# Building a Two-Helix Interface on a GatB/YqeY Domain

## The surface and the starting design

The target is a GatB/YqeY domain-containing protein from Patescibacteria group. The binder is a minibinder whose second and third helices lie against it. All structures and outcomes described here were computed by a structure prediction model; none was measured in an assay.

Target sequence: MGLESQIEDDLKQATRERDQARVVVLRSVKNSVHNLAIAGKEQGKAVTAADWLKVIRSEIKKRQDAQALYDQGGRPELAAKESAEIKVLGNYLPAAPDAAQVKEQALKFKQDLNLSTPKDMGALTKALLEYFAGAIDGKLAANIAREVLS

Starting binder sequence: DALAEAVRRIKQELGDPEIAAEVIEVVEAAAGKMGPAKLSPLVEKFMIRARERIRNQVEAEEEEEEAQ

Modelled complex:
Amino acid sequence: MGLESQIEDDLKQATRERDQARVVVLRSVKNSVHNLAIAGKEQGKAVTAADWLKVIRSEIKKRQDAQALYDQGGRPELAAKESAEIKVLGNYLPAAPDAAQVKEQALKFKQDLNLSTPKDMGALTKALLEYFAGAIDGKLAANIAREVLS
Amino acid sequence: DALAEAVRRIKQELGDPEIAAEVIEVVEAAAGKMGPAKLSPLVEKFMIRARERIRNQVEAEEEEEEAQ
């Protein structure tokens, strides 16, 4: 089941339940993917499942930054509202992989892409970041890529 | 003055007076807890989020009306 279909179904359900908080959040995701699709079409690139995950992580990041400012500004009730939207978005992300899971996938990419030397570290790091769609940061990906290619 | 500049930008740039007042209140409270050098980058991020909130609310309302 793809994320696009899941989000469309959930938006329809949220509309029927009159759950406006979920409607607004899910529409934000659709709008951001739509903008990405317009930009990619000019370059001949289609939106991928990984792009959907990247959009969801970006939407979470924006809300995390706002939450921090609401906390600094003494408005914890508004920070809680941002936190609730983050939780809705987080339901669409895969569970964060541990280092062993990232290393297992790195070994698969090493074999499948025939990567063998430290010069391949950029390619392996990029593949990991795309595969995990923002669930891991660049430091973790680079550290594991270095470990696997050493 | 970084705070005065931020308040002026918020009033001028946010088209929703209720949201603008909310943002000003938060920024003024945060300014009391941090130095002016750290205030401007946080205000910029918050302005971006606030504009997105306003835009998404308007677009969601337009989409509901068109779906009827």
């Amino acid at each position: 089941m793809g994320l696009e279909s899941q989000i469309e179904d959930d938006l329809k359900q949220a509309t029927r339940e009159r759950d406006q908080a979920r409607v607004v959040v899910l529409r934000s995701v659709k709008n951001s993917v739509h903008n990405l699709a317009i930009a990619g079409k000019e370059q001949g690139k289609a939106v991928t499942a990984a792009d959907w995950l990247k959009v969801i992580r970006s939407e979470i990041k924006k809300r995390q930054d706002a939450q921090a400012l609401y906390d600094q500004g003494g408005r914890p009730e508004l920070a809680a509202k941002e936190s609730a939207e983050i939780k809705v978005l987080g339901n669409y992300l895969p569970a964060a992989p541990d280092a062993a899971q990232v290393k297992e996938q790195a070994l698969k990419f090493k074999q499948d892409l025939n990567l063998s030397t430290p010069k391949d570290m950029g390619a392996l790091t990029k593949a990991l970041l795309e595969y995990f769609a923002g669930a891991i940061d660049g430091k973790l990906a680079a550290n594991i890529a270095r470990e696997v290619l050493s | 003055d970084a705070l005065a500049e931020a308040v002026r930008r918020i009033k001028q740039e946010l088209g929703d007076p209720e949201i603008a007042a909310e943002v000003i209140e938060v920024v003024e409270a945060a300014a009391g807890k941090m130095g002016p050098a750290k205030l401007s980058p946080l205000v910029e991020k918050f302005m971006i989020r606030a504009r997105e909130r306003i835009r998404n609310q308007v677009e969601a309302e337009e989409e509901e009306e068109e779906a009827q």

The covered surface is mostly helical and chemically mixed. Target residues A66, L69 and Y70 form a nonpolar patch, which met binder V26, L42 and F46. Beside it, target Q72 and G73 lead into a loop carrying R75, where binder A29, A30, K33 and E25 sat. Charge surrounds this center: target K62 paired with binder E52, target E82 and E85 with binder R49, and target R27 with binder E63. Further along binder helix 3, N56 and E59 reached target S28 and N31. Each variant below is compared with the working design, the best binder found up to that point.

## K45H

The first substitution was on binder helix 3. K45 packed against target D65 but also lay near target K61, which carries the same charge.

Scoring K45H suggested essentially unchanged binding to the target, so the working design kept K45. The modelled pose shifted, and H45 packed on target R63 and E82, with a hydrogen bond to E82. That new polar contact probably offset the lost contact with D65.

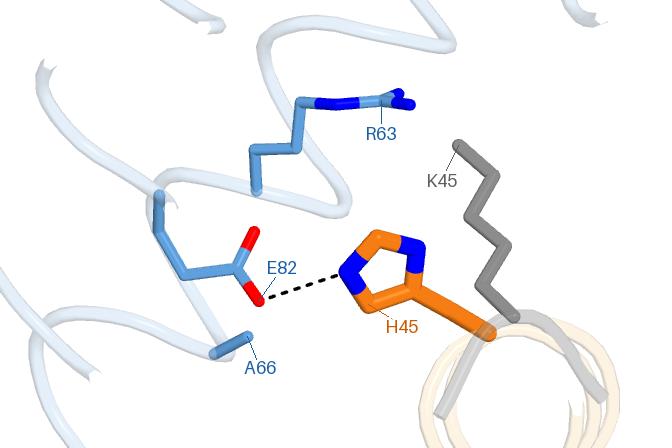
In this close-up of K45H, with the old binder laid onto the new pose, the old side chain is gray, the new one orange, and target R63, A66 and E82 blue. These views use one predicted model apiece and draw its polar contacts as dashes; only those that persist from model to model count as bonds in the text.

## E22G

Binder E22, on helix 2, hydrogen-bonded to target Y70 and packed on target L78. Glycine replaced it.

Under E22G, binding to the target was predicted to be far worse, and E22 stayed. The model gave no dependable placement, so no new contacts can be read. A likely reason is that glycine has no side chain with which to replace either contact.

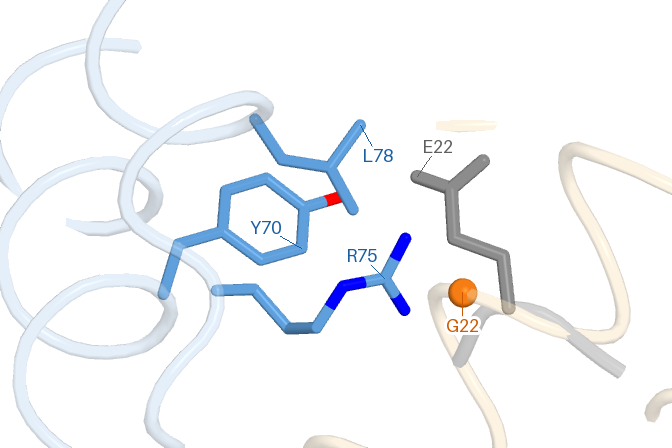
E22G is shown beside target Y70, R75 and L78.

## A29V + E52D

Two substitutions came together. On helix 2, A29 packed against target G73; on helix 3, E52 packed on target K62 and formed a salt bridge with it.

A29V + E52D was predicted to be favorable for binding, by a plain margin, and both substitutions entered the working design. V29 still packed on target G73. D52 kept the salt bridge to K62, though it now lay near the like-charged target E59. Valine's larger nonpolar surface may have helped, but the pair was not separated.

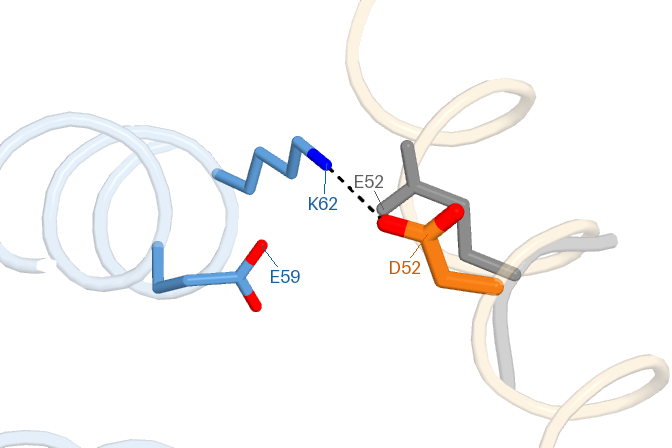
The E52D substitution is drawn with target E59 and K62.

## N56A

Binder N56, on helix 3, hydrogen-bonded to target S28. Alanine took its place.

Owing to N56A, the complex was predicted to weaken, and N56 was retained. A56 packed on target V24 instead, while binder R49 lost its packing on target A66. Alanine's side chain cannot hydrogen-bond, and the small nonpolar contact it gained probably did not compensate in this setting.

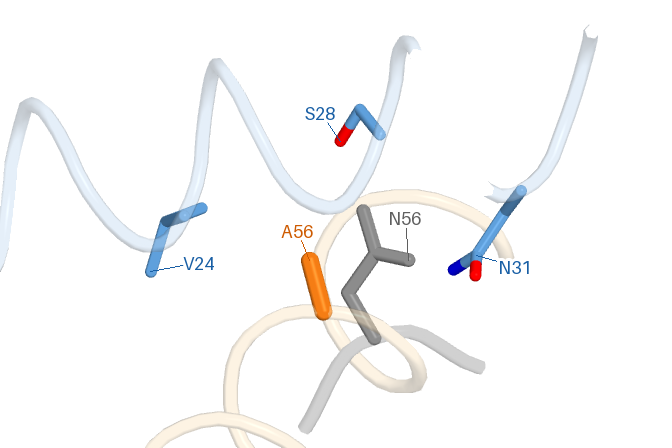
N56A is seen close up with target V24, S28 and N31.

## E22F + D52L + E63D

This variant changed three acidic binder residues. E22 contacted target Y70 and L78, D52 paired with target K62, and E63 formed a salt bridge with target R27.

E22F + D52L + E63D was predicted to render the binder much less potent than the working design, which was left as it was. No trustworthy pose emerged. Two of the three substitutions removed a negative charge, one of them facing K62, which may have contributed; the individual effects cannot be divided.

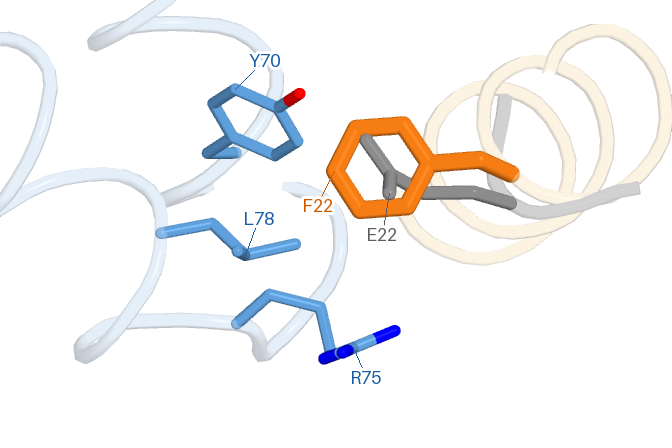
The E22F variant is laid onto the earlier design's pose, with target Y70, R75 and L78.

## K45A + I48Y

Both positions lie on binder helix 3. K45 packed on target D65, and I48 only grazed target K62.

For the K45A + I48Y variant, the predicted strength of binding persisted at about the same level, and neither substitution was adopted. A45 still packed on D65, while Y48 packed on K62 and hydrogen-bonded to target E59. Elsewhere, binder D52 lost its salt bridge to K62. Tyrosine's polar contact may have balanced that loss.

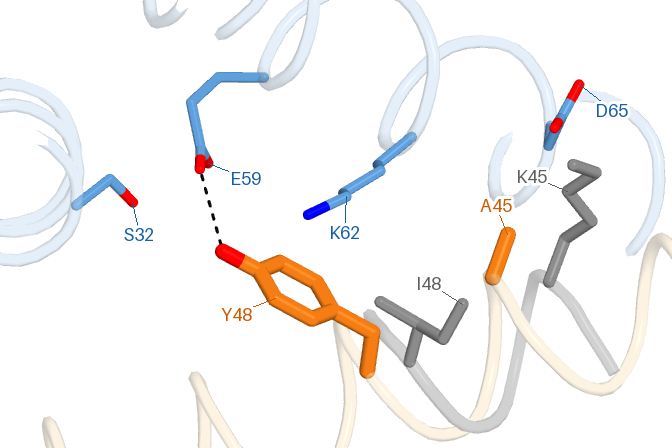
I48Y and K45A appear with target S32, E59, K62 and D65.

## V29T + L42F + I48V

Here V29, which packed on target G73, became threonine. L42, lightly touching target D65 and L69, became phenylalanine, and I48, at the edge of target K62, became valine.

Scoring V29T + L42F + I48V suggested much poorer binding to the target, so all three original residues stayed. With no reliable pose, the contacts do not explain the drop. Threonine is more polar than valine and phenylalanine bulkier than leucine, so either might have disturbed the packing.

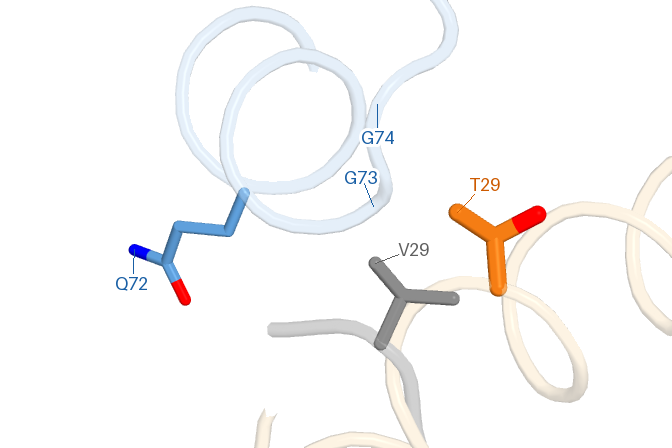
V29T is shown near target Q72, G73 and G74.

## E22F + F46L

E22 still bridged to target Y70 by a hydrogen bond and packed on target L78. F46, on helix 3, packed on target A66, L69 and Y70. The variant placed phenylalanine at the first position and leucine at the second.

Under E22F + F46L, binding to the target was predicted to be far worse, and the working design kept both residues. Again the model settled on no convincing pose. Phenylalanine cannot supply glutamate's charge or side-chain hydrogen bond, a plausible source of trouble, but the contribution of F46L remains unresolved.

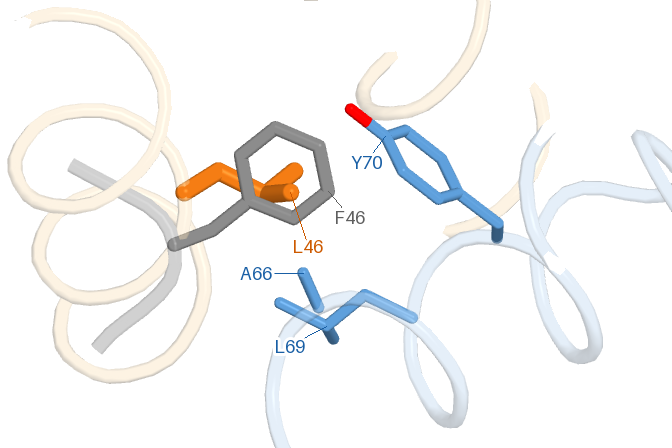
The F46L substitution is drawn against target A66, L69 and Y70.

## A30Y + K33Q + I48D

On helix 2, A30 packed on target Q72, and K33 hydrogen-bonded to the backbone of Q72. On helix 3, I48 made only slight contact with target K62.

A30Y + K33Q + I48D was predicted to be unfavorable for binding, and none of it was carried forward. Y30 gained packing on target L69, Q72 and G73 and a hydrogen bond to the backbone of L69. Q33 and D48, however, held no lasting target contact, and binder E22 lost its hydrogen bond to Y70. The gains around tyrosine apparently did not repay these losses.

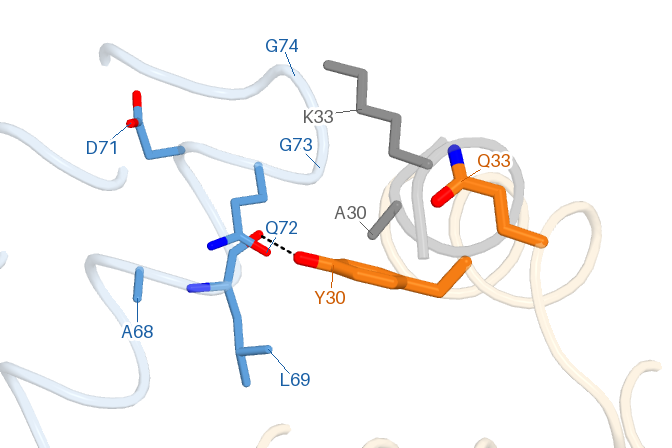
A30Y and K33Q are pictured with target A68, L69, D71, Q72, G73 and G74.

## A30L + N56A + Q57E

A30 packed on target Q72, N56 hydrogen-bonded to target S28, and Q57, also on helix 3, had no steady target contact. N56A now returned in new company.

Owing to A30L + N56A + Q57E, the complex was predicted to strengthen, and all three substitutions joined the working design. L30 packed on Q72, while A56 and E57 both packed on target V24. Binder A60 gained contact with target V23, and binder E59 with target R27, although E22 lost its hydrogen bond to Y70. Since N56A alone had been predicted to weaken binding, the improvement probably depended on its partners, perhaps through leucine's larger nonpolar surface.

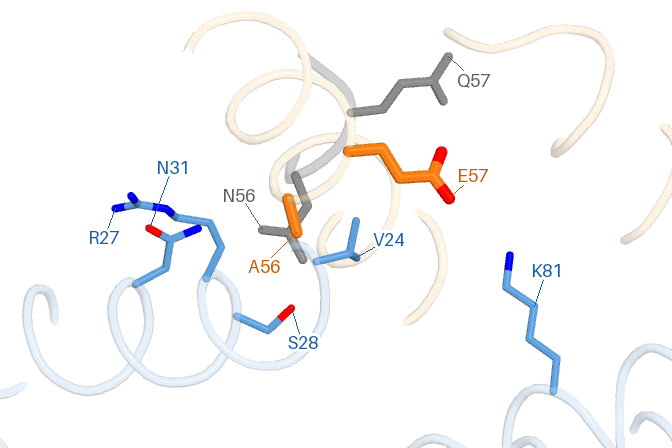
N56A and Q57E are shown with target V24, R27, S28, N31 and K81.

## E25Y + V29M + E64D

E25 formed a salt bridge with target R75, V29 packed on target G73, and E64, near the end of helix 3, hydrogen-bonded to target Q20.

E25Y + V29M + E64D was predicted to render the binder much less potent at binding the target, and the working design was unchanged. Y25 and M29 still packed on R75 and G73, but the salt bridge was gone and D64 scarcely reached Q20. Losing the charge pair with R75 is a likely factor, though the three effects cannot be separated.

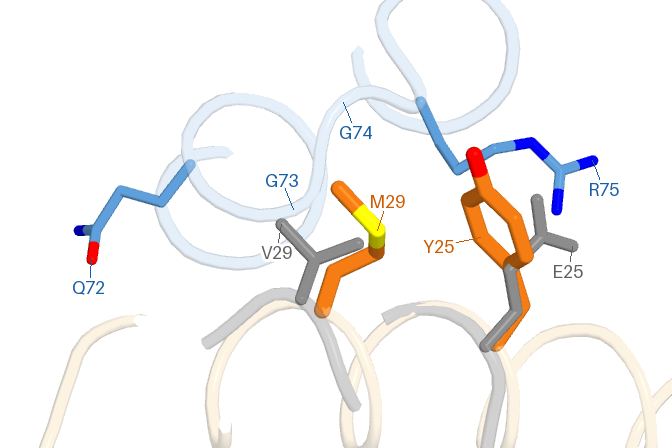
E25Y and V29M are seen beside target Q72, G73, G74 and R75.

## L42A + A60L

This variant exchanged size between two helix 3 positions. L42 packed on target L69, and A60 packed on target V23.

For the L42A + A60L variant, the predicted strength of binding persisted, and neither substitution was kept. A42 still packed on L69, and L60 packed on target V24 rather than V23. Binder E57 lost its contact with V24, while L30 gained one with L69. Nonpolar contact seems to have been redistributed rather than increased.

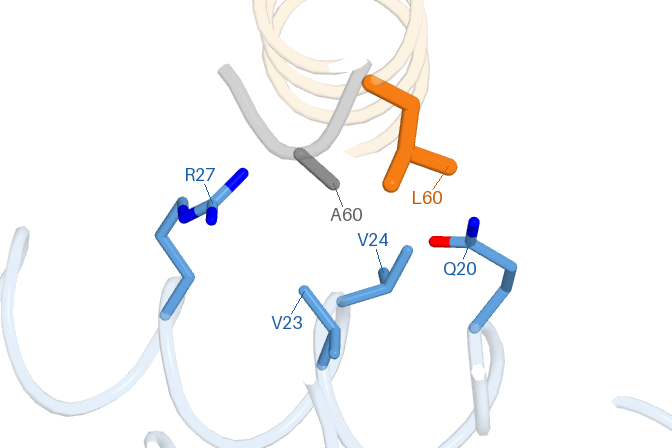
A60L is drawn with target Q20, V23, V24 and R27.

## E22V + L30M + R53Y

E22 now packed on target L78, L30 packed on target Q72, and R53, on helix 3, lay near the like-charged target K81.

Scoring E22V + L30M + R53Y suggested much poorer binding to the target, so E22, L30 and R53 remained. No dependable pose was available. The earlier contacts leave the result partly unexplained, since removing R53 should have relieved a repulsion; loss of glutamate's charge at position 22 is one possible cause.

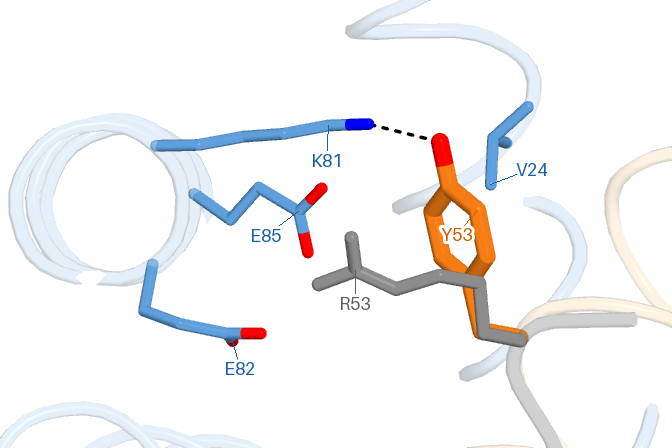
The R53Y substitution is shown near target V24, K81, E82 and E85.

## E64M

Binder E64 hydrogen-bonded to target Q20. Methionine was substituted alone.

Under E64M, binding to the target was predicted to be better, and M64 entered the working design. It packed on target R18 and Q20, and its backbone hydrogen-bonded to R18. Binder A60 also gained packing on target V24, and Q68 on R18, while E59 lost its packing on R27. Methionine's long, nonpolar side chain probably suited packing here better than the charged one did.

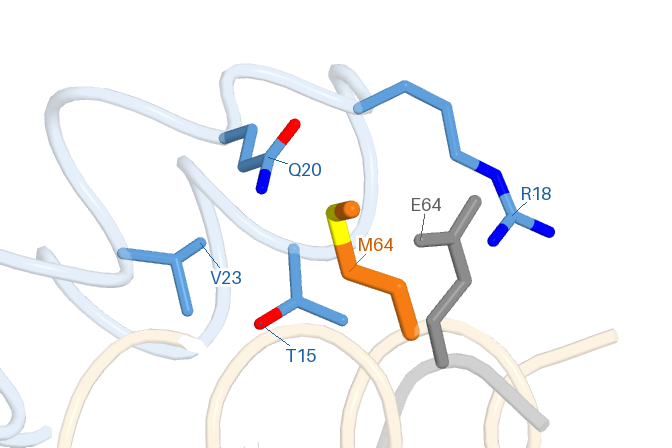
E64M appears in close-up with target T15, R18, Q20 and V23.

## E25D + V26T + F46L

E25 packed on target R75 and formed a salt bridge with it. V26 packed on target Y70, G73 and R75, and F46 on target A66, L69 and Y70. All three were replaced by smaller or more polar residues.

E25D + V26T + F46L was predicted to be favorable for binding, and all three substitutions were carried forward. D25 kept the salt bridge, T26 kept only Y70, and L46 held all three of its partners. Binder L30 gained packing on L69 and G73, and K45 on D65. The smaller side chains may have let these neighbors fit more closely, but the variant does not show which substitution mattered.

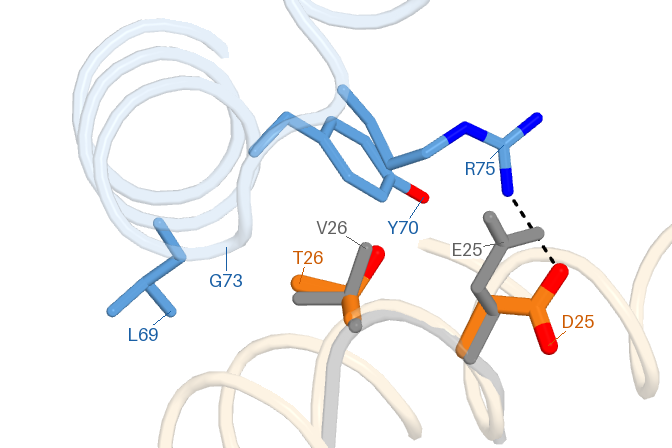
V26T and E25D are drawn with target L69, Y70, G73 and R75.

## A67N

A67, near the end of binder helix 3, made only faint contact with target T15 and R18.

Owing to A67N, the complex was predicted to stay about as it was, and A67 was retained. N67 packed on T15, but this seems to have been too small a change at the rim to matter.

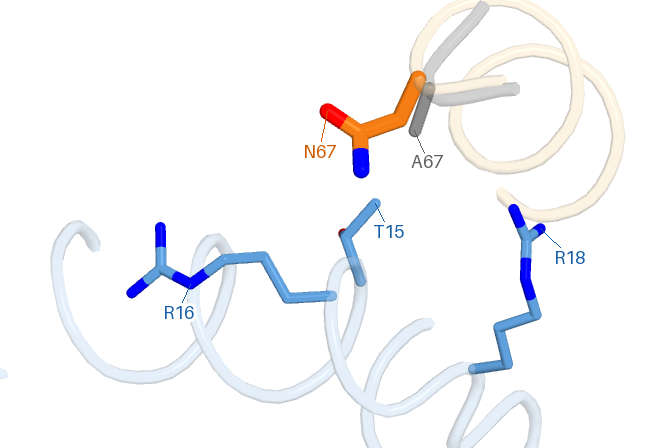
A67N is shown with target T15, R16 and R18.

## The final design

The best design was therefore the one reached with E25D + V26T + F46L, which also carried A29V, E52D, A30L, N56A, Q57E and E64M. It was predicted to bind far better than the starting design, with a confidently modelled interface.

Final binder sequence: DALAEAVRRIKQELGDPEIAAEVIDTVEVLAGKMGPAKLSPLVEKLMIRARDRIRAEVEAEEEMEEAQ

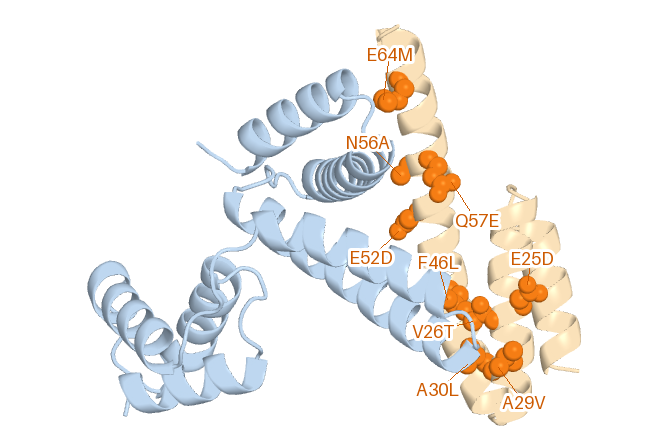
The whole final complex shows the target in pale blue and the binder in pale orange, with side chains that differ from the starting design as orange spheres.

## What this target wants from a binder

The predictions favor a nonpolar center framed by matched charges. Binder positions 29, 30, 42 and 46 cover target L69, Y70, Q72 and G73. Valine at 29 and leucine at 30 and 46 appear in the final design, while threonine or methionine at 29 and tyrosine or methionine at 30 appeared only in weaker combinations. Position 42 accepted alanine alongside A60L, so its exact size may matter less.

Around that center, an acid at 25 suits target R75, an acid at 52 suits K62, and an acid at 63 pairs with R27. Binder R49 faces target E82 and E85, and K33 reaches the backbone of Q72. Keeping these is the cautious choice, although 49 was never varied and the others changed only in groups. Glutamate at 22 deserves the most care: glycine alone was predicted to be severely damaging, and phenylalanine and valine appeared only in much weaker combinations.

At the far end of helix 3, methionine at 64 has the clearest support, because it was tested alone. Alanine at 56 is favored only in the company of other changes. Positions 45 and 67 look tolerant, so they offer little leverage. Above all, the predictions advise against giving up charge partners for bulk, and against assuming that a substitution will behave the same way in a different background.